Swapping side chains on a minibinder for a DUF4431 protein

The target is a DUF4431 domain-containing protein from Alphaproteobacteria.

Target sequence: MKTYALLCMAAAALTCAQSAQAVCYDVSKQEPSQLSGHLSHHIFAGPPNFEDVQKGDTPEPGYILKLDQPICITGDDFADPQHMFDEVQLVPNETTGKEMSRLRDTDVFVEVVNPMAAMTGHHHRPLLAWVKAISSGRDITESYGTAATTIEAFYTALHSGDGRLASTFVVPEKTRKGPFSPQALTGFYGSLSEPITLVDVHRTGDSRFAVRYRFRNGKQACDGSATITTVKRDGRDFMQAIRAQNGC

Starting minibinder sequence: MSEEDKKELKRLVKQVMQFYEDLGLGRKGWKEAAKDIFAIIKEFAKTKSKEEMNELIEEVYKELEKEDPETALVYDRAAYEYKLERRANK

Co-folded model of the target and the binder:
């Protein structure tokens, strides 16, 4: 009886159509350095037992960022790369506390430093990081325009192996043939042993961005970086060029 | 809570941390250090009530935090693991 074969084919088809993005950050490389999501504030149970404030434990306030997609972490003995999670504990620094309080219960973009795996009862999520800067998610879109969003969407599509969707973010004159065609993108990025994952994007010029990403092709691990040029056409941003910096 | 217990627990914790620092492991030694400190904490707990042990744990943590935040962090990890094991064994 080959019941598993039929279920596998059906599950694979549905998974491909509903692809979700996952990123595994290496905290030993100071990753992540940027995150976005929904910011909330909570009261946790603190010392002495970290169980229950009503049983005498100290109330312990904390900020939580709810991510759009689950992540994992590596690069530390206290990190479990098999554990996927979608909430991160954020710690204000001396200068970001007021803005974090103002932006609670909204969508935000944060620049973070010192990401670390949870070790103690004070660490209420698997990853915590200190907030260097915070802004409204709407402000980031307005400041960077839709070009950064286009770049993120492109790499999200590549992560899923969906070269057809990914090609829609590239200037049309480059998508009929060559490396940005739907077939070429699907063929390469859809066959990776670990899918490409965007780990950082930031603006370096008027229509230029720097990106970092990671993937695995068979036994070869790639920690890649690239410069991306964008152009606006018909009210939309498109990727015009991608120049890899290190052969990945 | 005896001052002798506080001084001795703190001394043993620092001794464990010094051992792994002498090996040159840095942060890579912290998981093993926490396991060693966990065993030490369990030994002290054998003769103490939950409340006595909580008080000892907190007093030692307060002193370590002032003196060496990295040691305090590894110690606090071990103490948290002890509290989790204690809770699970009720």
């Amino acid at each position: 009886m080959k019941t598993y074969a039929l279920l596998c084919m059906a599950a694979a088809a549905l998974t491909c159509a509903q692809s979700a993005q996952a990123v595994c950050y290496d905290v030993s490389k100071q990753e992540p350095s940027q995150l976005s999501g929904h910011l909330s504030h909570h009261i946790f149970a603190g010392p002495p037992n970290f169980e229950d404030v009503q049983k005498g434990d100290t109330p312990e306030p904390g900020y939580i960022l709810k991510l759009d997609q689950p992540i994992c972490i590596t690069g530390d003995d206290f990190a479990d790369p098999q554990h996927m999670f979608d909430e991160v504990q954020l710690v204000p620094n001396e200068t970001t506390g007021k803005e974090m309080s103002r932006l609670r219960d909204t969508d935000v973009f944060v620049e973070v430093v010192n990401p670390m795996a949870a070790m103690t009862g004070h660490h209420h999520r698997p990853l915590l990081a200190w907030v260097k800067a915070i802004s409204s998610g709407r402000d980031i879109t307005e400041s960077y325009g839709t070009a950064a969003t286009t770049i993120e969407a492109f790499y999200t599509a590549l992560h899923s192996g969906d070269g057809r969707l990914a090609s829609t973010f590239v200037v049309p004159e480059k998508t009929r043939k060559g490396p940005f065609s739907p077939q070429a993108l699907t063929g390469f990025y859809g066959s990776l042993s670990e899918p490409i994952t965007l780990v950082d994007v930031h603006r370096t010029g008027d229509s230029r961005f720097a990106v970092r990403y990671r993937f695995r092709n068979g036994k070869q691990a790639c920690d890649g970086s690239a410069t991306i040029t964008t152009v606006k056409r018909d009210g939309r941003d498109f990727m015009q060029a991608i120049r890899a910096q290190n052969g990945c | 809570m005896s001052e002798e217990d506080k001084k001795e627990l703190k001394r043993l914790v620092k001794q464990v941390m010094q051992f792994y620092e002498d090996l040159g492991l840095g942060r890579k030694g912290w998981k093993e250090a926490a396991k060693d400190i966990f065993a030490i904490i369990k030994e002290f707990a054998k003769t103490k009530s939950k409340e006595e042990m909580n008080e000892l744990i907190e007093e030692v943590y307060k002193e370590l935090e002032k003196e060496d935040p990295e040691t305090a962090l590894v110690y606090d990890r071990a103490a948290y693991e002890y509290k989790l094991e204690r809770r699970a064994n009720k």

All structures and binding outcomes here are computational estimates, and none has been measured.

What is the expected outcome of swapping the binder's Arg27 to Gln? Probably much weaker binding than the start. Arg27, on helix 2, forms a salt bridge with the target's Asp76. Neutral glutamine cannot pair charges this way, which may be why the design has no reliable placement on the target.

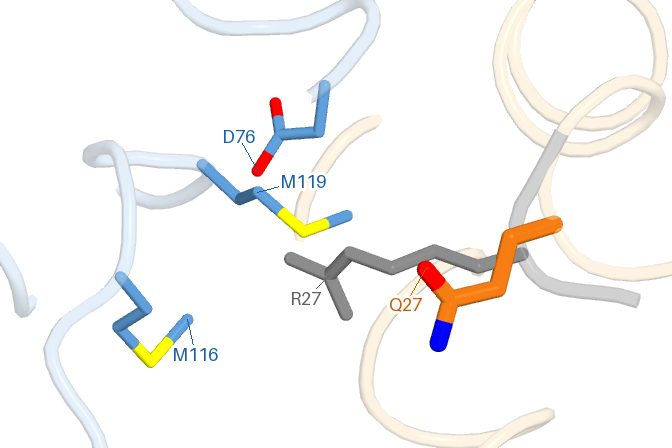
Arg27 to Gln, with the old side chain gray, the new one orange, and the target's Asp76, Met116 and Met119 blue. Only one of the repeated predictions is pictured each time, with dashes for its possible hydrogen bonds; the text follows the consensus of the predictions, so the two can differ.

How does Arg27 to His change affinity? It is predicted to lower it sharply. Histidine rests against the target's Asp76 and makes a backbone hydrogen bond with its Asp77, but the salt bridge is gone. Both replacements suggest that this position needs a positive charge.

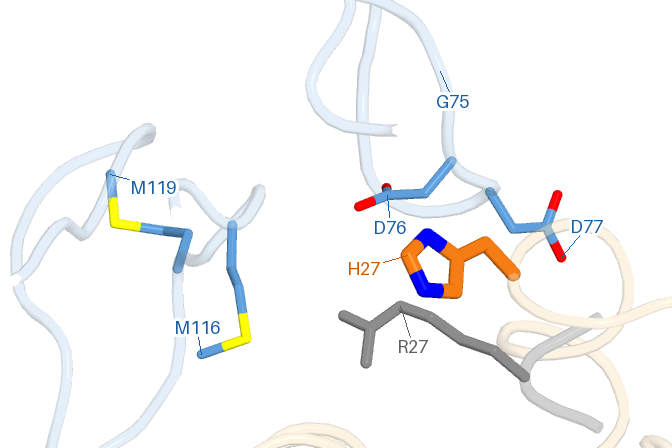
Arg27 to His, beside the target's Gly75, Asp76 and Asp77.

Do Leu73 to Val, Asp76 to Tyr and Lys83 to Trp improve binding, or are they a liability? They are a serious predicted liability. The original helix 4 residues touch the target's Met119, Thr120 and Pro48, respectively. Two large rings might crowd this face, but no dependable complex emerges, and no single swap can be blamed.

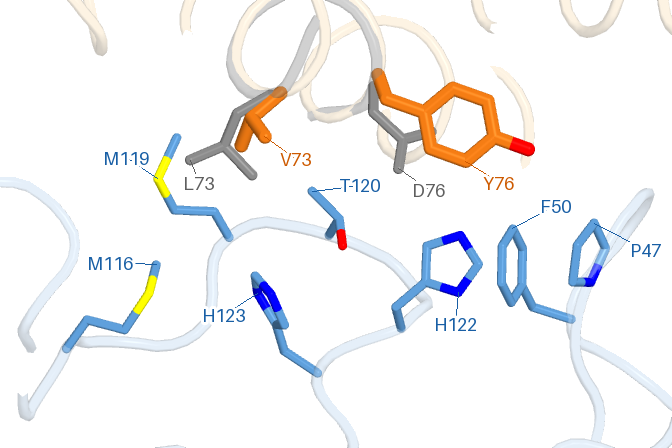
Leu73 to Val and Asp76 to Tyr, laid onto the earlier pose near the target's Met119, Thr120 and His122.

What should we expect from the binder's Asp76 to Arg alone? Probably greatly diminished binding. The aspartate lies against the target's Thr120, and with arginine the binder's placement becomes uncertain. The added length, the reversed charge or both may be responsible.

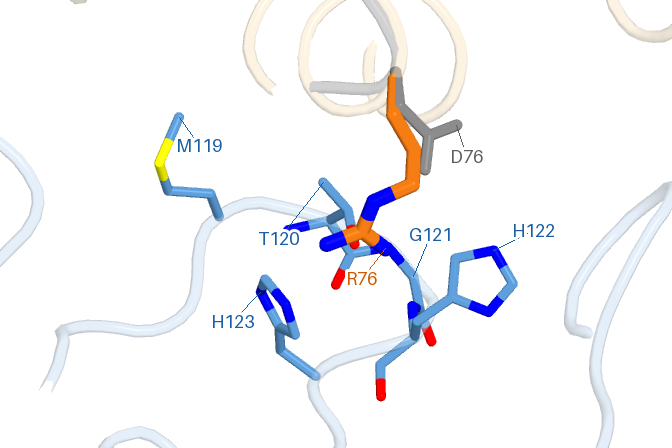
Asp76 to Arg, laid onto the earlier pose by the target's Thr120, Gly121 and His122.

How do Asn54 to Gln, Asp76 to Asn and Arg87 to Lys change affinity? They probably lower it greatly. Asn54, on helix 3, hydrogen-bonds to the target's Asn49, while the binder's Asp76 meets target Thr120 and its Arg87 pairs with target Glu51. The variant has no convincing fit, suggesting that even conservative swaps can disturb contacts that depend on reach and charge.

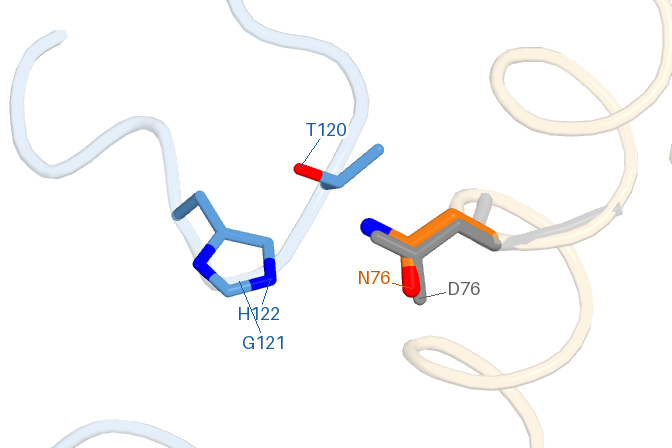
Asp76 to Asn, overlaid on the earlier pose with the target's Thr120, Gly121 and His122.

Is Lys31 to Met an improvement or a liability? It is a large liability for modelled binding. Lys31, on helix 2, leans on the target's Asp77 and Phe78 and hydrogen-bonds to that aspartate's backbone. Methionine has similar length but no charge or side-chain donor, which may explain why no clear binding arrangement appears.

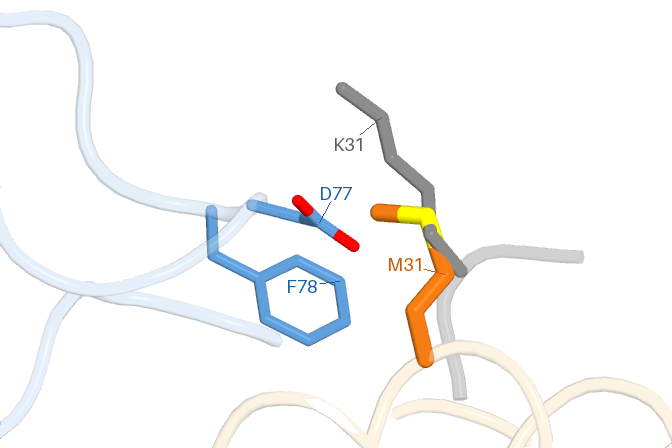
Lys31 to Met, next to the target's Asp77 and Phe78.

What is the expected outcome of Trp30 to Lys, Lys50 to Glu and Leu73 to Glu? Probably much weaker binding. Trp30 covers the target's Phe78 and Met119, Leu73 shares that methionine, and Lys50 only grazes the target. Putting charges on a hydrophobic patch is a plausible cause, though the new complex is too uncertain to show it.

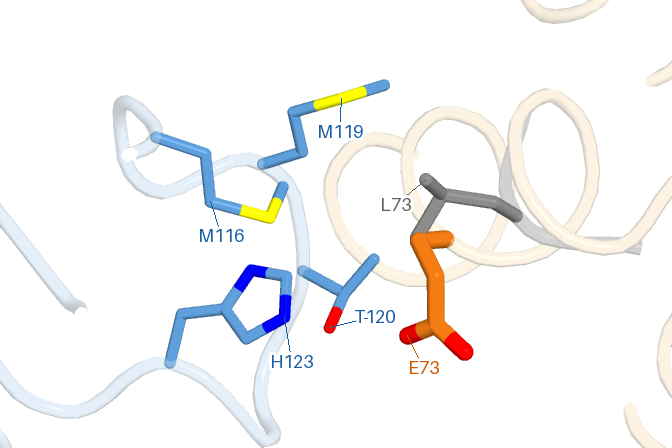
Leu73 to Glu, laid onto the earlier pose near the target's Met116 and Met119.

How do Asp76 to Asn and Arg77 to Ser affect affinity? Predicted affinity falls steeply. Arg77, on helix 4, lies along the target's Phe78 and Met119 and hydrogen-bonds to the latter's backbone. Serine is probably too short for this, and the neighbouring swap removes a charge beside target Thr120. The design cannot be placed reliably, and the start remains the running best.

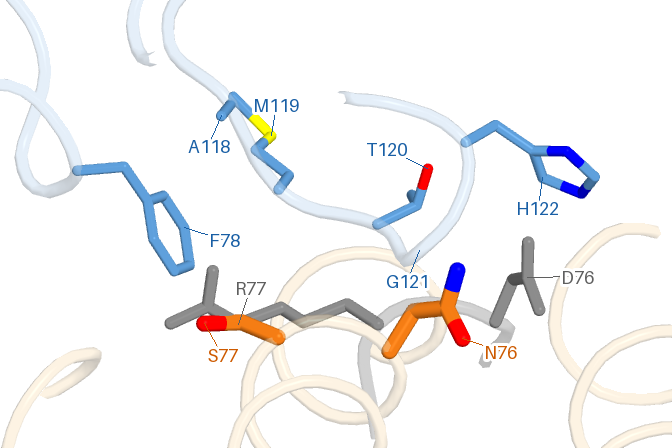
Arg77 to Ser and Asp76 to Asn, with the target's Phe78, Met119 and Thr120.

Does Lys90 to Arg improve binding, or is it a liability? It improves predicted binding, and this design becomes the running best. The lysine at the binder's tail has no lasting contact, whereas arginine forms a salt bridge with the target's Glu51. Its broad guanidinium group likely engages the carboxylate more readily.

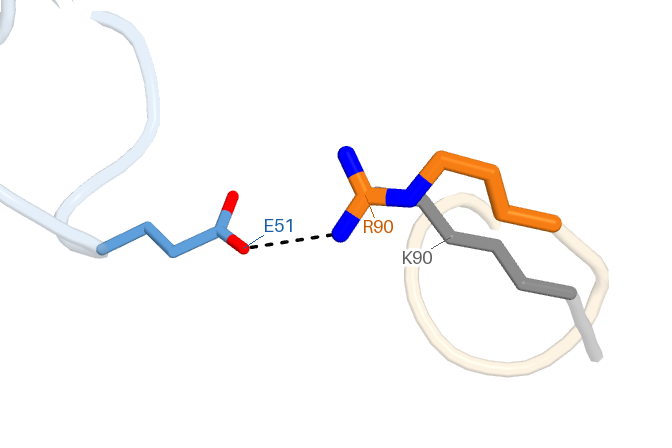
Lys90 to Arg, with the target's Glu51.

What is the likely outcome of adding Leu73 to Phe? Probably diminished binding, so the running best keeps its leucine. Leucine touches the target's Met119, while the ring reaches its Phe78, Met116, Ala118, Thr120 and Leu128. But the binder shifts: its Trp30 and Arg77 leave target Met119, and its Tyr80 leaves target Phe50. These losses may outweigh the contacts gained here and on helix 2.

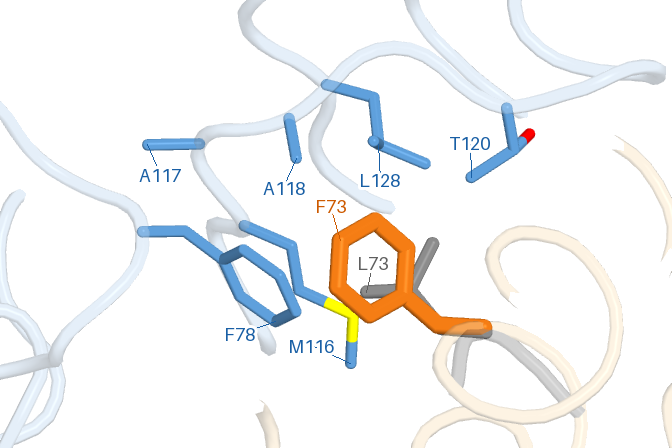
Leu73 to Phe, with the old binder laid onto the new pose by the target's Phe78, Met116 and Leu128.

How do Glu32 to Lys, Glu70 to Leu and Lys83 to Ile change affinity? They probably raise it, and all three join Arg90 in the running best. Leu70, on helix 4, meets the target's Met116, where glutamate had no stable partner. Position 83 trades its contacts with target Pro48 for packing against target Asn49 and Phe50, while position 32 stays unengaged. Added hydrophobic contact may help, but the whole binder also moves, so the credit cannot be divided.

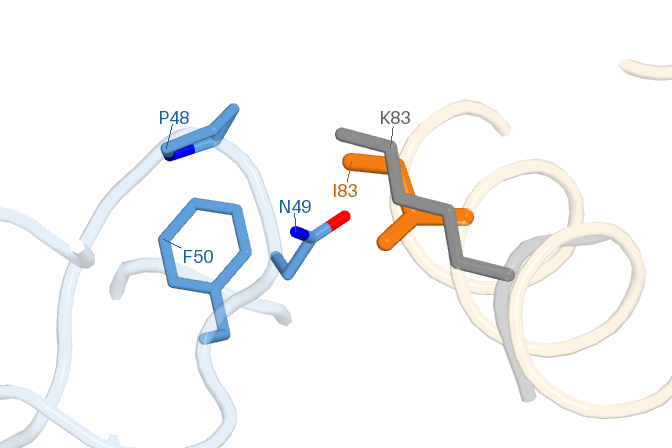
Lys83 to Ile, beside the target's Pro48, Asn49 and Phe50.

Do Tyr61 to Thr and Asp76 to Ile help or hurt? They hurt predicted binding badly. In the running best, Tyr61 on helix 3 touches the target's His122 and hydrogen-bonds to its His123. The binder's Asp76 now hydrogen-bonds to target Thr120 and the backbone of target His122. Threonine's short reach and isoleucine's lack of polar atoms may explain why no trustworthy complex results.

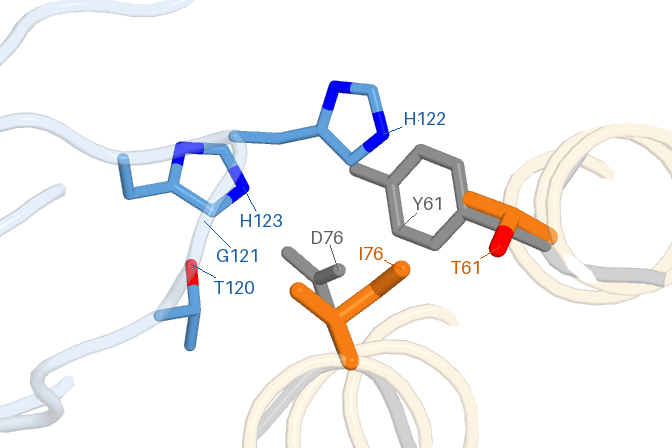
Asp76 to Ile and Tyr61 to Thr, laid onto the earlier pose by the target's Thr120, His122 and His123.

What should we expect from Ser2 to Thr, Asn54 to Asp and Arg87 to Lys? Probably weaker binding. Position 2 has no regular target contact, and position 54 still touches the target's Pro48. Lys87 makes a salt bridge with target Glu51 but lacks arginine's hydrogen bond to the backbone of target Asn49. That loss may contribute, as may the new charge at position 54.

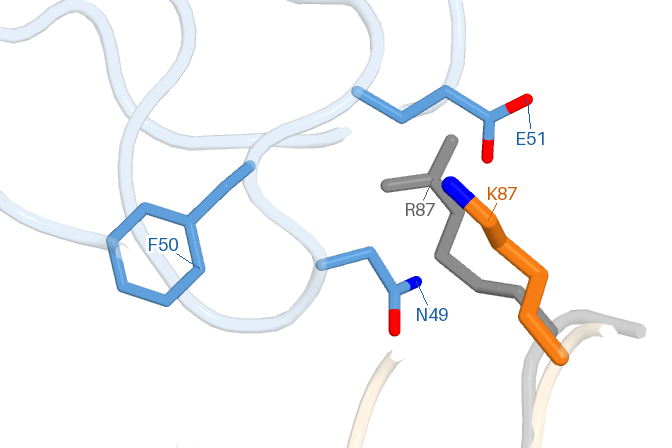
Arg87 to Lys, with the target's Asn49, Phe50 and Glu51.

How do Gly29 to Lys and Leu73 to Phe change affinity? They probably raise it, and both enter the running best. Position 29 only brushes the target's Asp77, before and after. Leu73 touches just target Met116, whereas Phe73 nestles among the target's Phe78, Met116, Ala118, Thr120, Leu128 and Trp130. Since this swap was unfavourable earlier, the ring may suit the shifted pose that came with Lys32, Leu70 and Ile83, although Lys29 could also contribute.

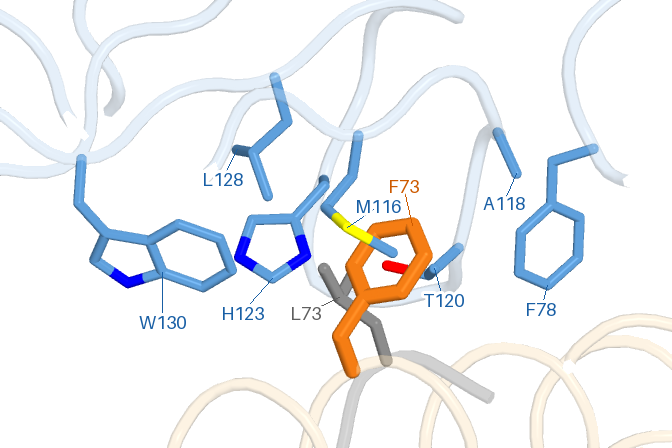
Leu73 to Phe, among the target's Phe78, Met116, Leu128 and Trp130.

Are Asn54 to Asp and Asp76 to Glu a gain or a liability? They are a major predicted liability. Asn54 rests on the target's Pro48, and the binder's Asp76 hydrogen-bonds to target Thr120 and the backbone of target Gly121 and His122. Glutamate keeps the charge but may be too long for this loop. With the fit unresolved and position 54 also changed, that remains an inference.

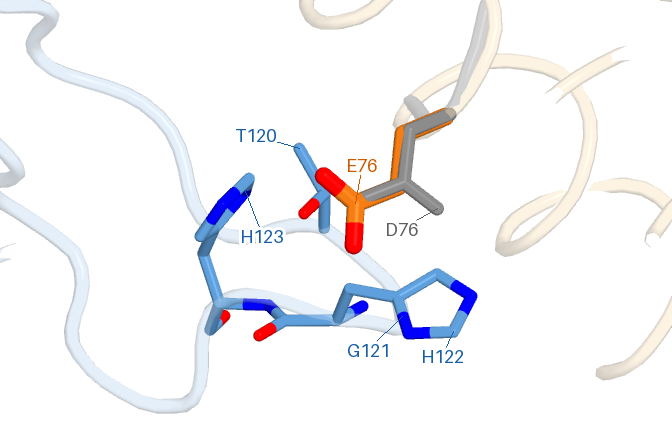
Asp76 to Glu, overlaid on the earlier pose with the target's Thr120, Gly121 and His122.

What is the expected outcome of Tyr61 to Asn and Pro69 to Trp? Probably far weaker binding. Tyr61 lies against the target's His122, and Pro69, early in helix 4, against target Trp130. One swap removes an aromatic contact and the other may overfill a snug one, but the variant's placement is too doubtful to tell.

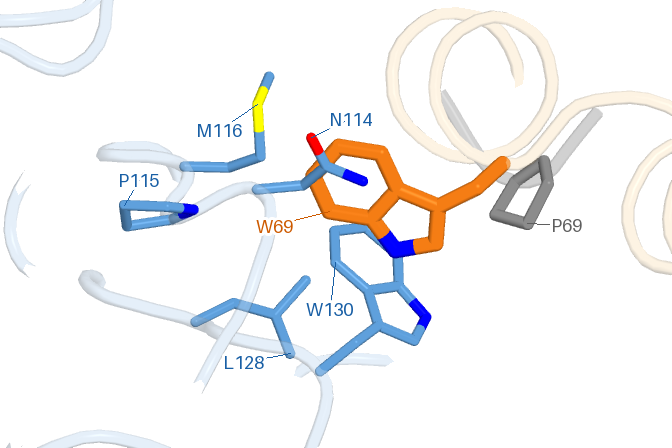
Pro69 to Trp, laid onto the earlier pose near the target's Asn114, Leu128 and Trp130.

How do Trp30 to Arg, Leu70 to Arg and Tyr80 to Ser change affinity? They are expected to lower it greatly. Arg30 gains a salt bridge with the target's Asp76 but loses target Met116, and Arg70 meets that methionine in place of target Asn114 and Trp130. Ser80 hardly reaches the surface that tyrosine covered, the target's Phe50, Thr120 and Gly121. A new charge pair apparently cannot repay the lost packing.

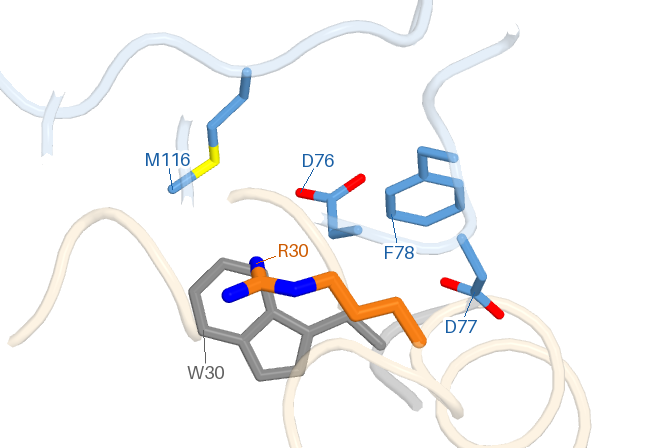
Trp30 to Arg, with the target's Asp76, Phe78 and Met116.

Do Lys32 to Gly and Arg77 to Pro improve binding, or are they a liability? They are a severe liability in the prediction. Lys32 only skims the target, but Arg77 contacts target Phe78 and the backbone of target Met119. Proline cannot donate that hydrogen bond, and both new residues tend to destabilize helices, which may be why no credible complex appears.

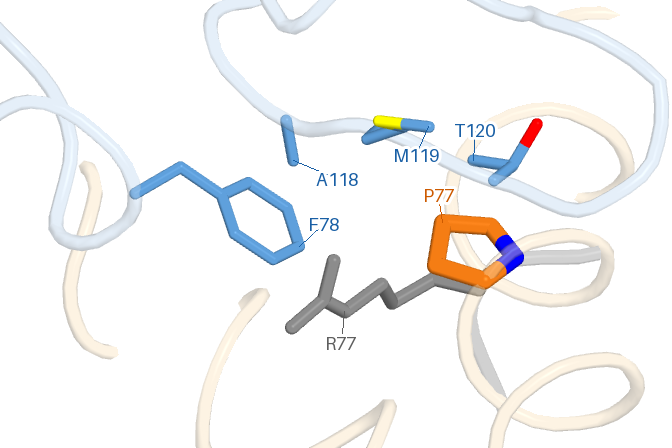
Arg77 to Pro, laid onto the earlier pose by the target's Phe78 and Met119.

The best design overall carries Gly29 to Lys, Glu32 to Lys, Glu70 to Leu, Leu73 to Phe, Lys83 to Ile and Lys90 to Arg. Its interface is confidently modelled, and its predicted binding is far better than the start's.

Final sequence: MSEEDKKELKRLVKQVMQFYEDLGLGRKKWKKAAKDIFAIIKEFAKTKSKEEMNELIEEVYKELEKEDPLTAFVYDRAAYEYILERRANR

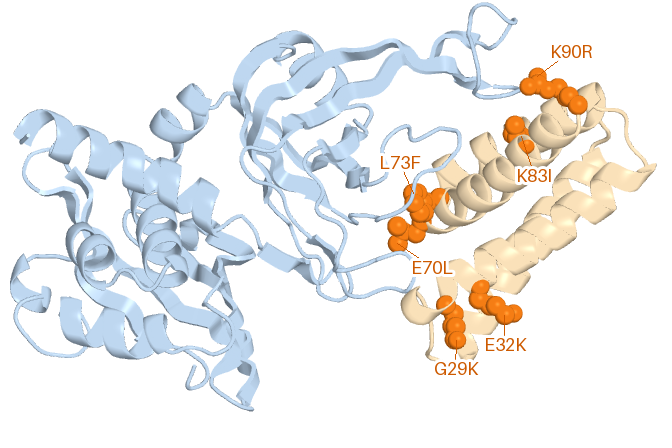
The whole final complex, with the target pale blue, the binder pale orange and the side chains that differ from the start as orange spheres.

The predictions favor a binder whose helix 4 carries most of the interface. Its Pro69, Leu70 and Phe73 meet the hydrophobic surface around the target's Trp130, though phenylalanine appears useful only in a suitable background. A short, acidic Asp76 engages the target's loop from Thr120 to His122, and a long Arg77 reaches the backbone of target Met119. Aromatic Tyr80 and hydrophobic Ile83 cover target Phe50.

Around this core, they favor arginines facing acids: binder Arg27 with target Asp76, and binder Arg87 and Arg90 with target Glu51. They also favor keeping the binder's Trp30 and Lys31 against target Phe78, and its Tyr61 against target His122. The clearest things to avoid are removing the charge at binder position 27 or 31 and replacing its Asp76. Combined swaps also argue against charging the hydrophobic contacts, shrinking the aromatic ones and putting proline or glycine within the contact helices.